Designing a nanobody against a Mucilaginibacter plasmid stabilization protein

The target is a plasmid stabilization protein from Mucilaginibacter: MAYTLRYAPTALETFDQVSRQLSERWGDVVVEKFKLRTVKVIEAIKESPFIYQSIASNLNVRKAFIHRNCSLFYEVGETTIEILFFWDNRQEPIL

The starting binder is this nanobody, numbered sequentially along its chain: EVQLVESGGGVVQPGGSLRLSCVASRIIYNIIYMAWYRQTPGNQRDWLATIFIDGDTFYADSVKGRFTVSRDNAKNTVYLQMNSLRPEDTALYYCRDNSGSYWGQGTLVTVSS

Predicted structure:
Amino acid sequence: MAYTLRYAPTALETFDQVSRQLSERWGDVVVEKFKLRTVKVIEAIKESPFIYQSIASNLNVRKAFIHRNCSLFYEVGETTIEILFFWDNRQEPIL
Amino acid sequence: EVQLVESGGGVVQPGGSLRLSCVASRIIYNIIYMAWYRQTPGNQRDWLATIFIDGDTFYADSVKGRFTVSRDNAKNTVYLQMNSLRPEDTALYYCRDNSGSYWGQGTLVTVSS
């Protein structure tokens, strides 16, 4: 059964926020790594939704490490995968 | 369900150019990136180029300088401009966004004399 991949509005907002923060603090090279790895991580999730570890507070929510400073959070439902937000690992997740 | 449709493939001589298009079947609102891939028989699909929602572009070394990816947000369309084509560029070309779960049929590019 194929999953439908969807993006929460917060996913787009936090992607932009993390990208700007990385550019300001670490420069274009780090942003490039973050963006290229984001593609790899999302493609891996599409192929194997359970490939990344779930978080202790909610077994349906999983955390994918994109870059040593950045993570992606997503939820696997019955027929959907929802990308929830991107997060700088030096800040606490909003969830 | 939203589908991406590739077009613009064809037969071209070495050194020639082609422009591929990747069009969504309907407007896609939640796209972070769109990417181009190609595949030859018996091999894995190779990543070629990606364009992000903010306009940043990235290329594989094998096509850097020859291929250019661009986006027309009004048409929800991504293009791959391929210049200086070589016989090794012969392949099925696919586009994919961050939401799609399946590969489409692709568009065939043949570079031969």

All structures and effects on binding here are computed estimates, untested by experiment.

What happens when the starting binder receives I32E in CDR1 and D54P in CDR2?

Prediction: The design ranks far lower, with no reliable binding pose. Binder Ile32 had rested against the target's Tyr7, Leu12, Phe15 and Phe86, a hydrophobic patch likely to suit charged glutamate poorly. Proline also gives up Asp54's salt bridge to target Lys35 and constrains the loop. Either mutation could be responsible.

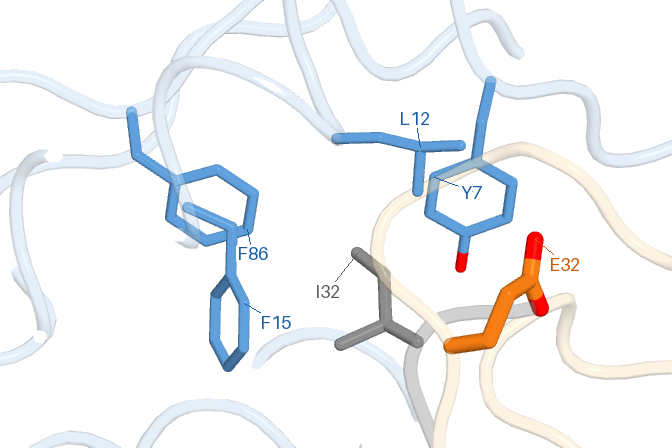
I32E, overlaid on the earlier pose near target Tyr7, Leu12, Phe15 and Phe86, with the old side chain gray, the new one orange and target residues blue. Only one of the repeated predictions is pictured each time, with dashes for its possible hydrogen bonds; only those that persist from model to model count as bonds in the text.

How does the starting binder fare with I32L in CDR1 and I53S in CDR2?

Prediction: The modelled interaction gets much stronger, and this becomes the working design. Binder Leu32 stays hydrophobic but packs only against target Phe15 in this model, while position 53 makes no consistent contact as either isoleucine or serine. The contacts do not explain the gain, and neither mutation can be credited alone.

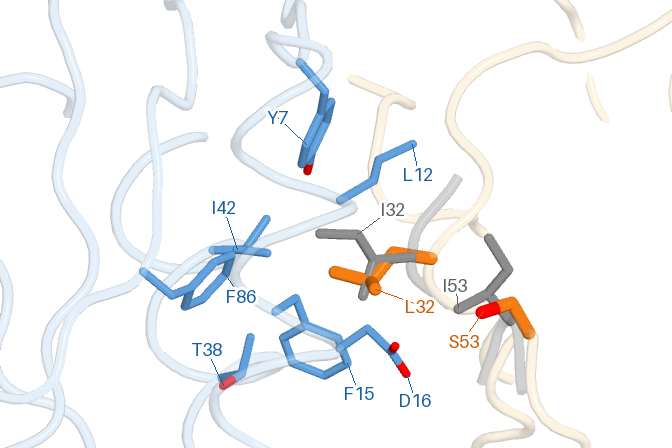
I32L/I53S, with target residues including Tyr7, Leu12, Phe15 and Phe86.

With I32L/I53S carried forward, what does N30E/D54L do in CDR1 and CDR2?

Prediction: The pair is computed to be unfavorable. Binder Glu30 lies against target Leu12 much as asparagine did. Leu54, however, trades the salt bridge with target Lys35 for a faint touch on Asp16. That lost charge pairing is a plausible cost, even though binder Leu32 picks up target Tyr7.

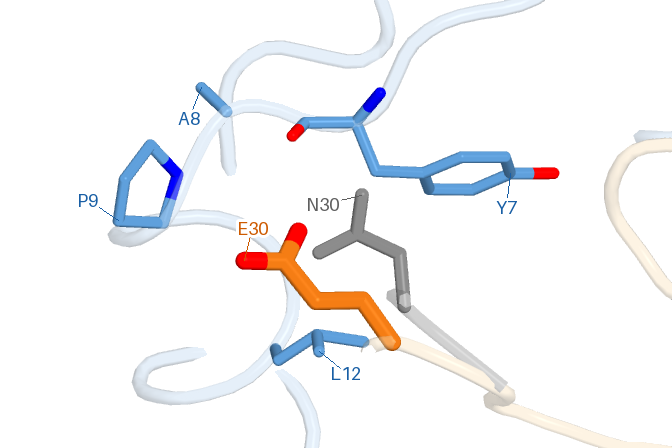
N30E beside target Tyr7, Pro9 and Leu12.

What follows from D56V in CDR2 together with G100S in CDR3?

Prediction: Predicted affinity decreases sharply, and no dependable pose emerges. Valine cannot reproduce the salt bridge from binder Asp56 to target Lys35. Binder Gly100 had hydrogen bonded to target Lys46 through its backbone, which serine could do in principle, though it allows fewer loop shapes than glycine.

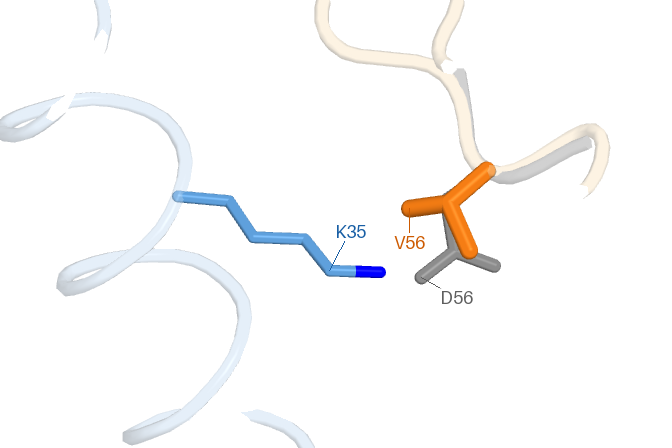
D56V, overlaid on the earlier pose beside target Lys35.

How does the binder respond to N30L/Y33W, both in CDR1?

Prediction: The modelled interaction gets weaker. Binder Trp33 still covers target Val39 and Ile42 but lacks tyrosine's hydrogen bond to Glu43, and Leu30 only grazes target Leu12. In CDR3, Arg96 loses its salt bridge to target Glu43, and Asp97 and Asn98 lose their backbone hydrogen bonds to target Lys46. The bulkier ring may disturb this polar network.

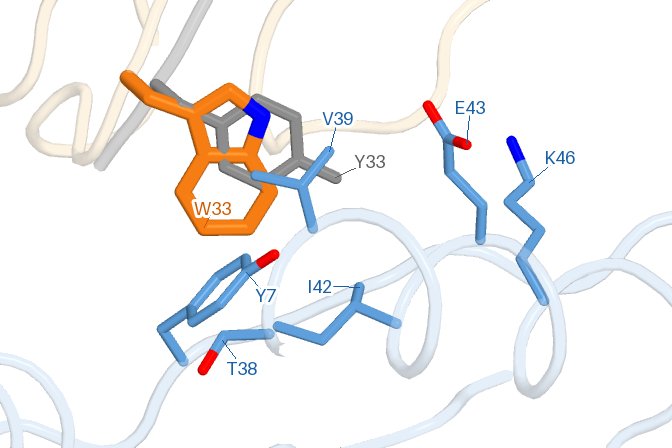
Y33W among target Val39, Ile42, Glu43 and Lys46.

What is the effect of Y33M in CDR1 with D54Q in CDR2?

Prediction: This design ranks far below the working design and cannot be placed on the target with confidence. Methionine is hydrophobic but has neither binder Tyr33's ring to lay on target Val39 and Ile42 nor its hydroxyl for Glu43. Glutamine resembles binder Asp54 in polarity, yet lacks the charge that paired with target Lys35.

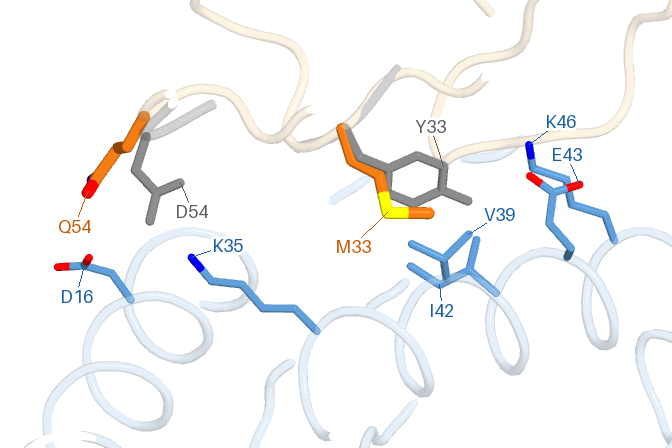
Y33M/D54Q, overlaid on the earlier pose near target Lys35, Val39, Ile42 and Glu43.

What if a leucine and a phenylalanine trade places between CDR1 and CDR2, as L32F/F52L?

Prediction: The swap is predicted to be highly damaging, leaving the pose uncertain. Binder Leu32 and Phe52 both contacted target Phe15, with Phe52 also reaching Lys35 and Val39. The overall composition is unchanged, so shape probably matters: a ring may crowd position 32, or leucine may underfill position 52.

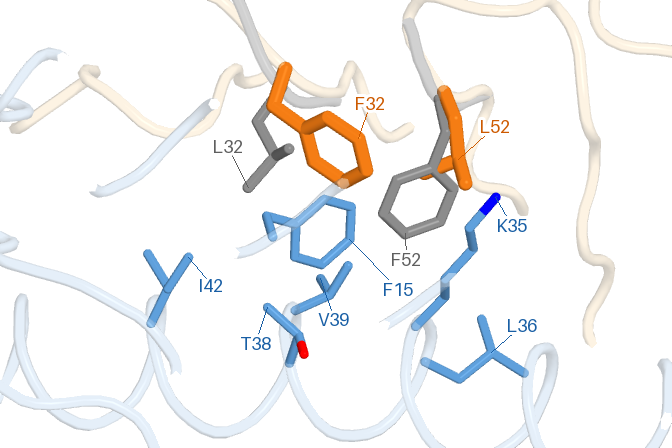
L32F/F52L, overlaid on the earlier pose near target Phe15, Lys35 and Val39.

Where does F58V in CDR2, combined with S99N in CDR3, rank?

Prediction: It ranks much lower. Binder Phe58 spanned Glu32, Lys35 and Leu36 on a target helix, whereas the shorter valine retains only Glu32. Binder Asn99, like the serine before it, merely brushes the target around Leu5 and Tyr7. New contacts from binder Thr50 to target Val39 and binder Asn98 to target Tyr7 apparently do not compensate.

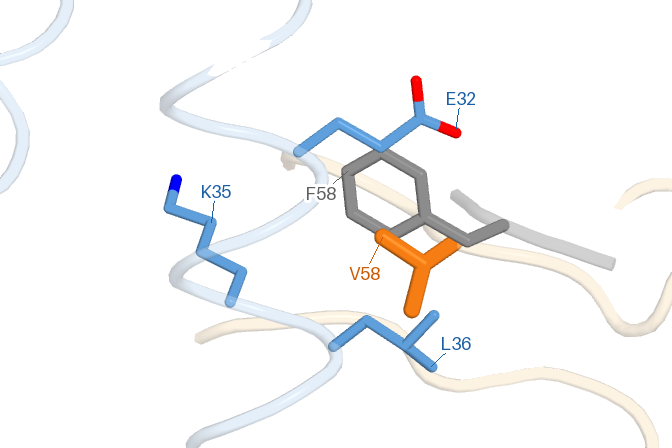
F58V beside target Glu32, Lys35 and Leu36.

What comes of Y33R in CDR1 plus F58Y in CDR2?

Prediction: The computed effect is strongly unfavorable, and the model settles on no convincing complex. Arginine might pair with target Glu43, but it puts a charge where binder Tyr33 covered hydrophobic Val39 and Ile42. Tyr58 adds just a hydroxyl to the binder ring that lay on target Glu32, Lys35 and Leu36. Arginine is the likelier culprit, though the two are not separated.

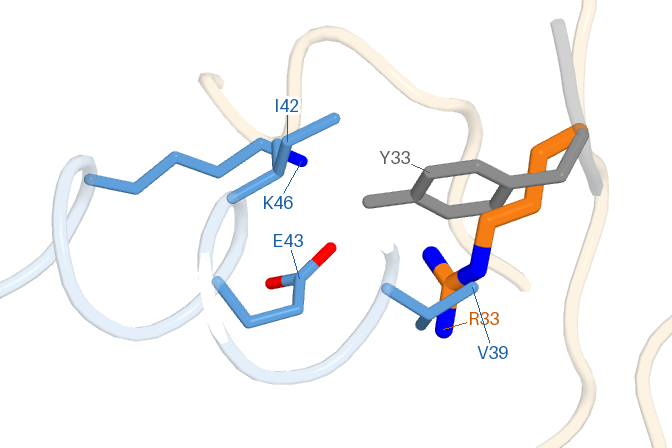
Y33R, overlaid on the earlier pose near target Val39, Ile42, Glu43 and Lys46.

How does F58V behave alongside N30K in CDR1?

Prediction: Predicted affinity decreases substantially. Binder Val58 holds on to target Glu32 and Leu36 but no longer reaches Lys35, and binder Lys30 only skims target Leu12, where asparagine sat snugly. Looser packing at both positions may outweigh the contact that binder Leu32 gains with target Phe86.

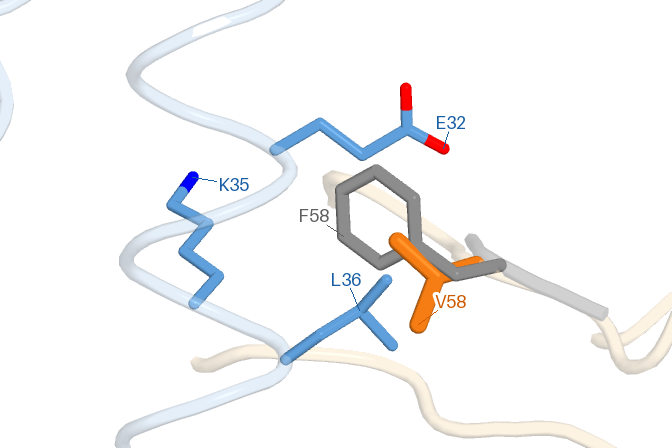
F58V with target Glu32, Lys35 and Leu36.

What happens when S99W/G100Y puts two aromatic side chains into CDR3?

Prediction: The modelled interaction gets much weaker. Binder Trp99 forms a backbone hydrogen bond with target Leu5, and Tyr100 preserves glycine's backbone bond to target Lys46. Binder Ser101 now leans on that lysine, while Asn98 loses its bond to it. Neither ring gains steady packing, but the contacts do not readily explain so large a drop.

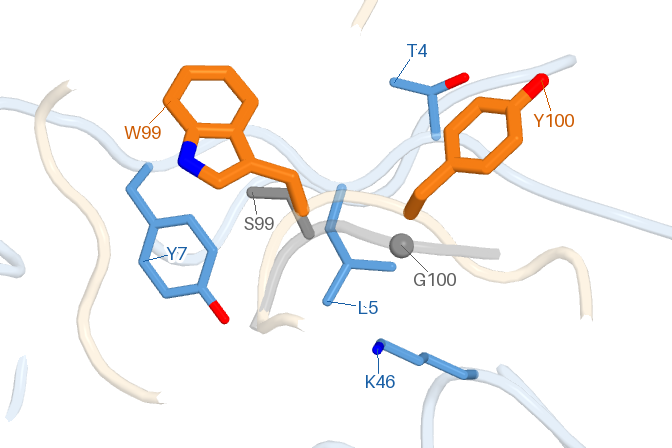
S99W/G100Y near target Thr4, Leu5, Tyr7 and Lys46.

What does Y33R do when paired with T50A in CDR2?

Prediction: The design ranks far lower and lacks a trustworthy pose. Binder Thr50 had only slight contact with target Val39, so alanine seems to sacrifice little directly. Both designs with Arg33 fare poorly, suggesting that a possible salt bridge to target Glu43 is no substitute for tyrosine's ring and hydroxyl.

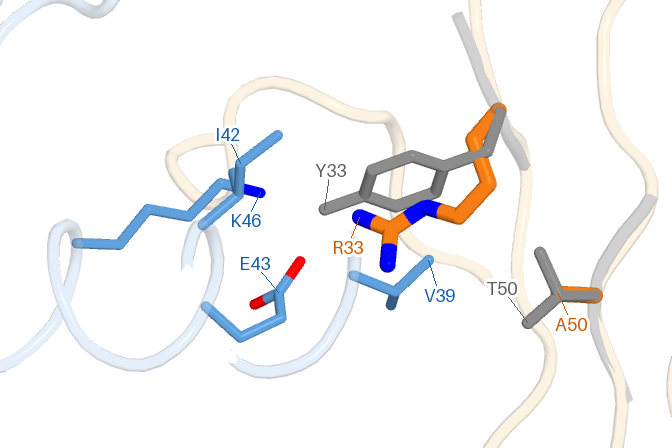
Y33R/T50A, overlaid on the earlier pose near target Val39, Ile42 and Glu43.

How does the binder fare with F58R in CDR2 and S99W in CDR3?

Prediction: These mutations are predicted to be severely damaging, with no clear binding arrangement. Arginine replaces the binder ring that rested on target Glu32, Lys35 and Leu36, and although Glu32 could attract it, Lys35 could repel it. Tryptophan may be too bulky where binder Ser99 lightly met target Leu5, Tyr7 and Lys46.

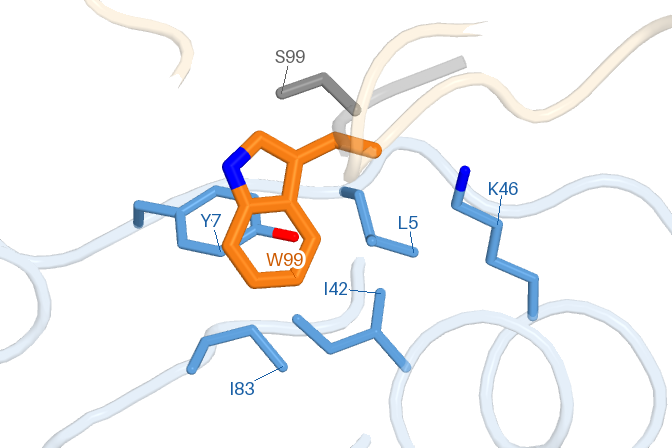
S99W, overlaid on the earlier pose near target Leu5, Tyr7 and Lys46.

What results from exchanging neighboring CDR3 residues, as N98S/S99N?

Prediction: Predicted affinity increases, and this becomes the working design. Binder Ser98 keeps the packing and backbone hydrogen bond with target Tyr7, though not the bond to Lys46. Binder Asn99 now packs against Tyr7 and hydrogen bonds to the backbone of target Leu5 through both its own backbone and its side chain, a natural fit for an exposed strand edge. Elsewhere, binder Leu32 gains target Tyr7, and binder Asp54 comes near the like-charged target Asp16. Asn99 made no such bonds in F58V/S99N, so it may need Ser98 beside it.

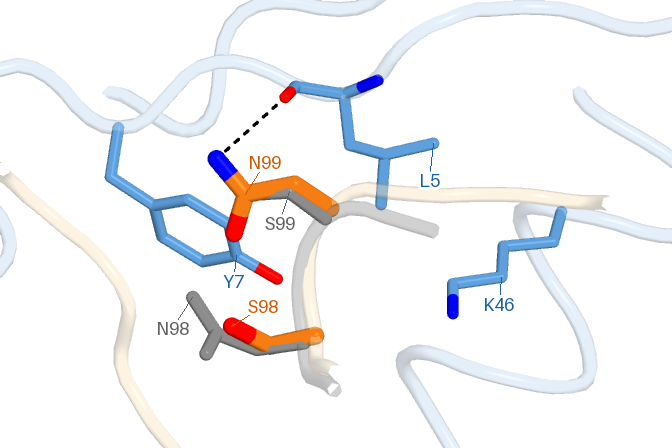
N98S/S99N with target Leu5, Tyr7 and Lys46.

With N98S/S99N also carried forward, what is the effect of F58V plus S101N in CDR3?

Prediction: The pair is predicted to be tolerated, ranking about level, and the working design is unchanged. Binder Val58 again misses target Lys35, and binder Tyr102 loses target Ala2. Binder Asn101 retains serine's hydrogen bond to the backbone of target Tyr3 and adds one to Lys46, which may offset those losses.

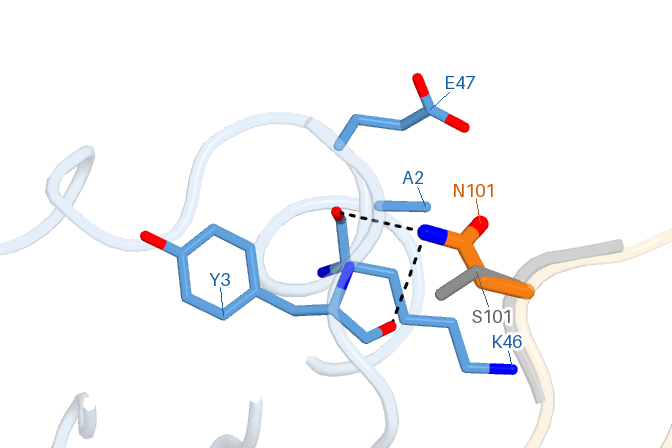
S101N near target Ala2, Tyr3 and Lys46.

And what if F58V is combined with Y29S in CDR1?

Prediction: This combination ranks lower. Binder position 29 has no stable target contact before or after, and Val58 packs on target Glu32 and Leu36 without Lys35. Binder Ser98 gains a backbone hydrogen bond to target Lys46, while Arg96 packs less against target Glu43. The smaller side chain at 58 may contribute, but its cost seems to depend on the accompanying mutations.

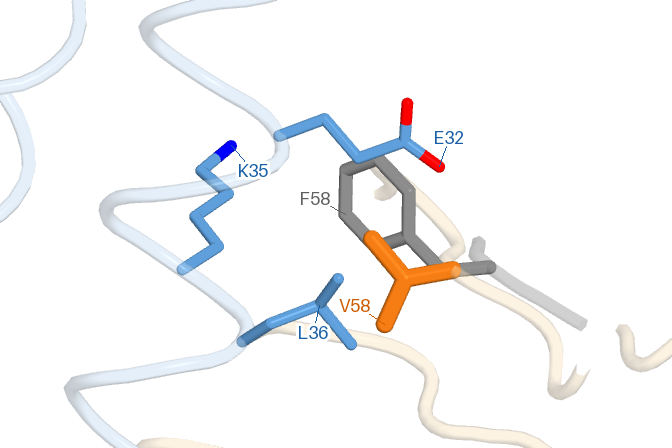
F58V next to target Glu32, Lys35 and Leu36.

What does T50V/F52L do within CDR2?

Prediction: The computed outcome is very unfavorable, with the pose left in doubt. Valine is about the size of binder Thr50, which only brushed target Val39. Leucine removes the binder's Phe52 ring from target Phe15, Lys35 and Val39. Together with L32F/F52L, this suggests that hydrophobicity alone is not enough at position 52.

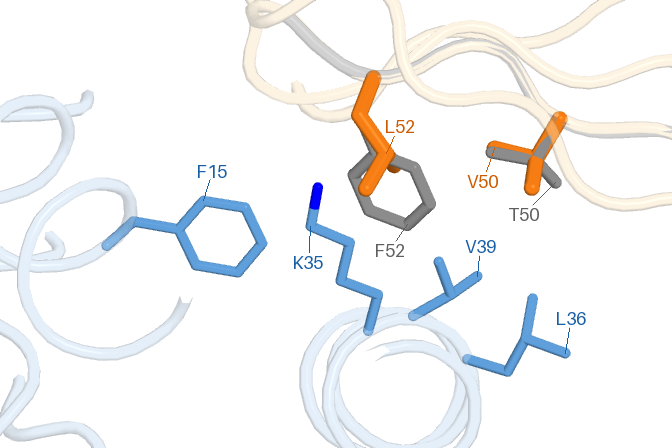
T50V/F52L, overlaid on the earlier pose near target Phe15, Lys35 and Val39.

How does the binder respond to F52N/D56Q, also in CDR2?

Prediction: It ranks far lower, and no credible pose is found. Small, polar asparagine is unlikely to cover target Phe15 and Val39 as binder Phe52 did, and neutral glutamine cannot replace Asp56's salt bridge. Target Lys35 thus stands to lose both a packing partner and a charge partner.

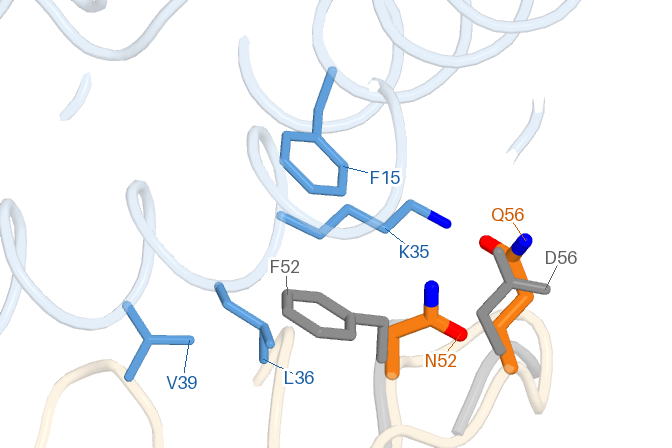
F52N/D56Q, overlaid on the earlier pose near target Phe15, Lys35 and Val39.

The best design overall carries I32L/I53S/N98S/S99N, ranks far higher than the start and has a confidently modelled interface: EVQLVESGGGVVQPGGSLRLSCVASRIIYNILYMAWYRQTPGNQRDWLATIFSDGDTFYADSVKGRFTVSRDNAKNTVYLQMNSLRPEDTALYYCRDSNGSYWGQGTLVTVSS

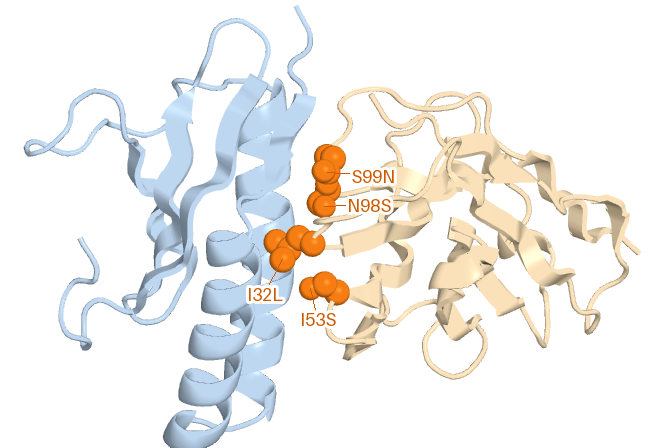
The whole final complex, with the target pale blue, the binder pale orange and the side chains that differ from the start as orange spheres.

What, then, does this target want from a binder? The predictions favor a hydrophobic center with closely matched shapes. Binder Leu32, which arrived together with Ser53, ends up against target Tyr7, Leu12, Phe15 and Phe86, with Asn30 alongside on Leu12. Tyr33 supplies a ring for target Val39 and Ile42 and a hydroxyl for Glu43, while Phe52 covers target Phe15, Lys35 and Val39. Binder Phe58 and framework Trp47 rest on target Leu36. Phenylalanine is the safer choice at 58, although valine is tolerated in one combination.

Around that center, they favor complementary charges: binder Asp54 and Asp56 for target Lys35, and binder Arg96 for target Glu43. In CDR3 they favor compact residues that hydrogen bond, with Ser98 and Asn99 along target Leu5 and Tyr7, the backbones of Asp97 and Gly100 meeting target Lys46, and serine or possibly asparagine at 101 for the backbone of target Tyr3.

The predictions weigh against a charge at binder position 32 or 33, replacing Tyr33 or Phe52, neutralizing either CDR2 aspartate next to target Lys35, and bulky rings at 99 and 100. Because every mutation came paired with another, these preferences for single positions remain inferences.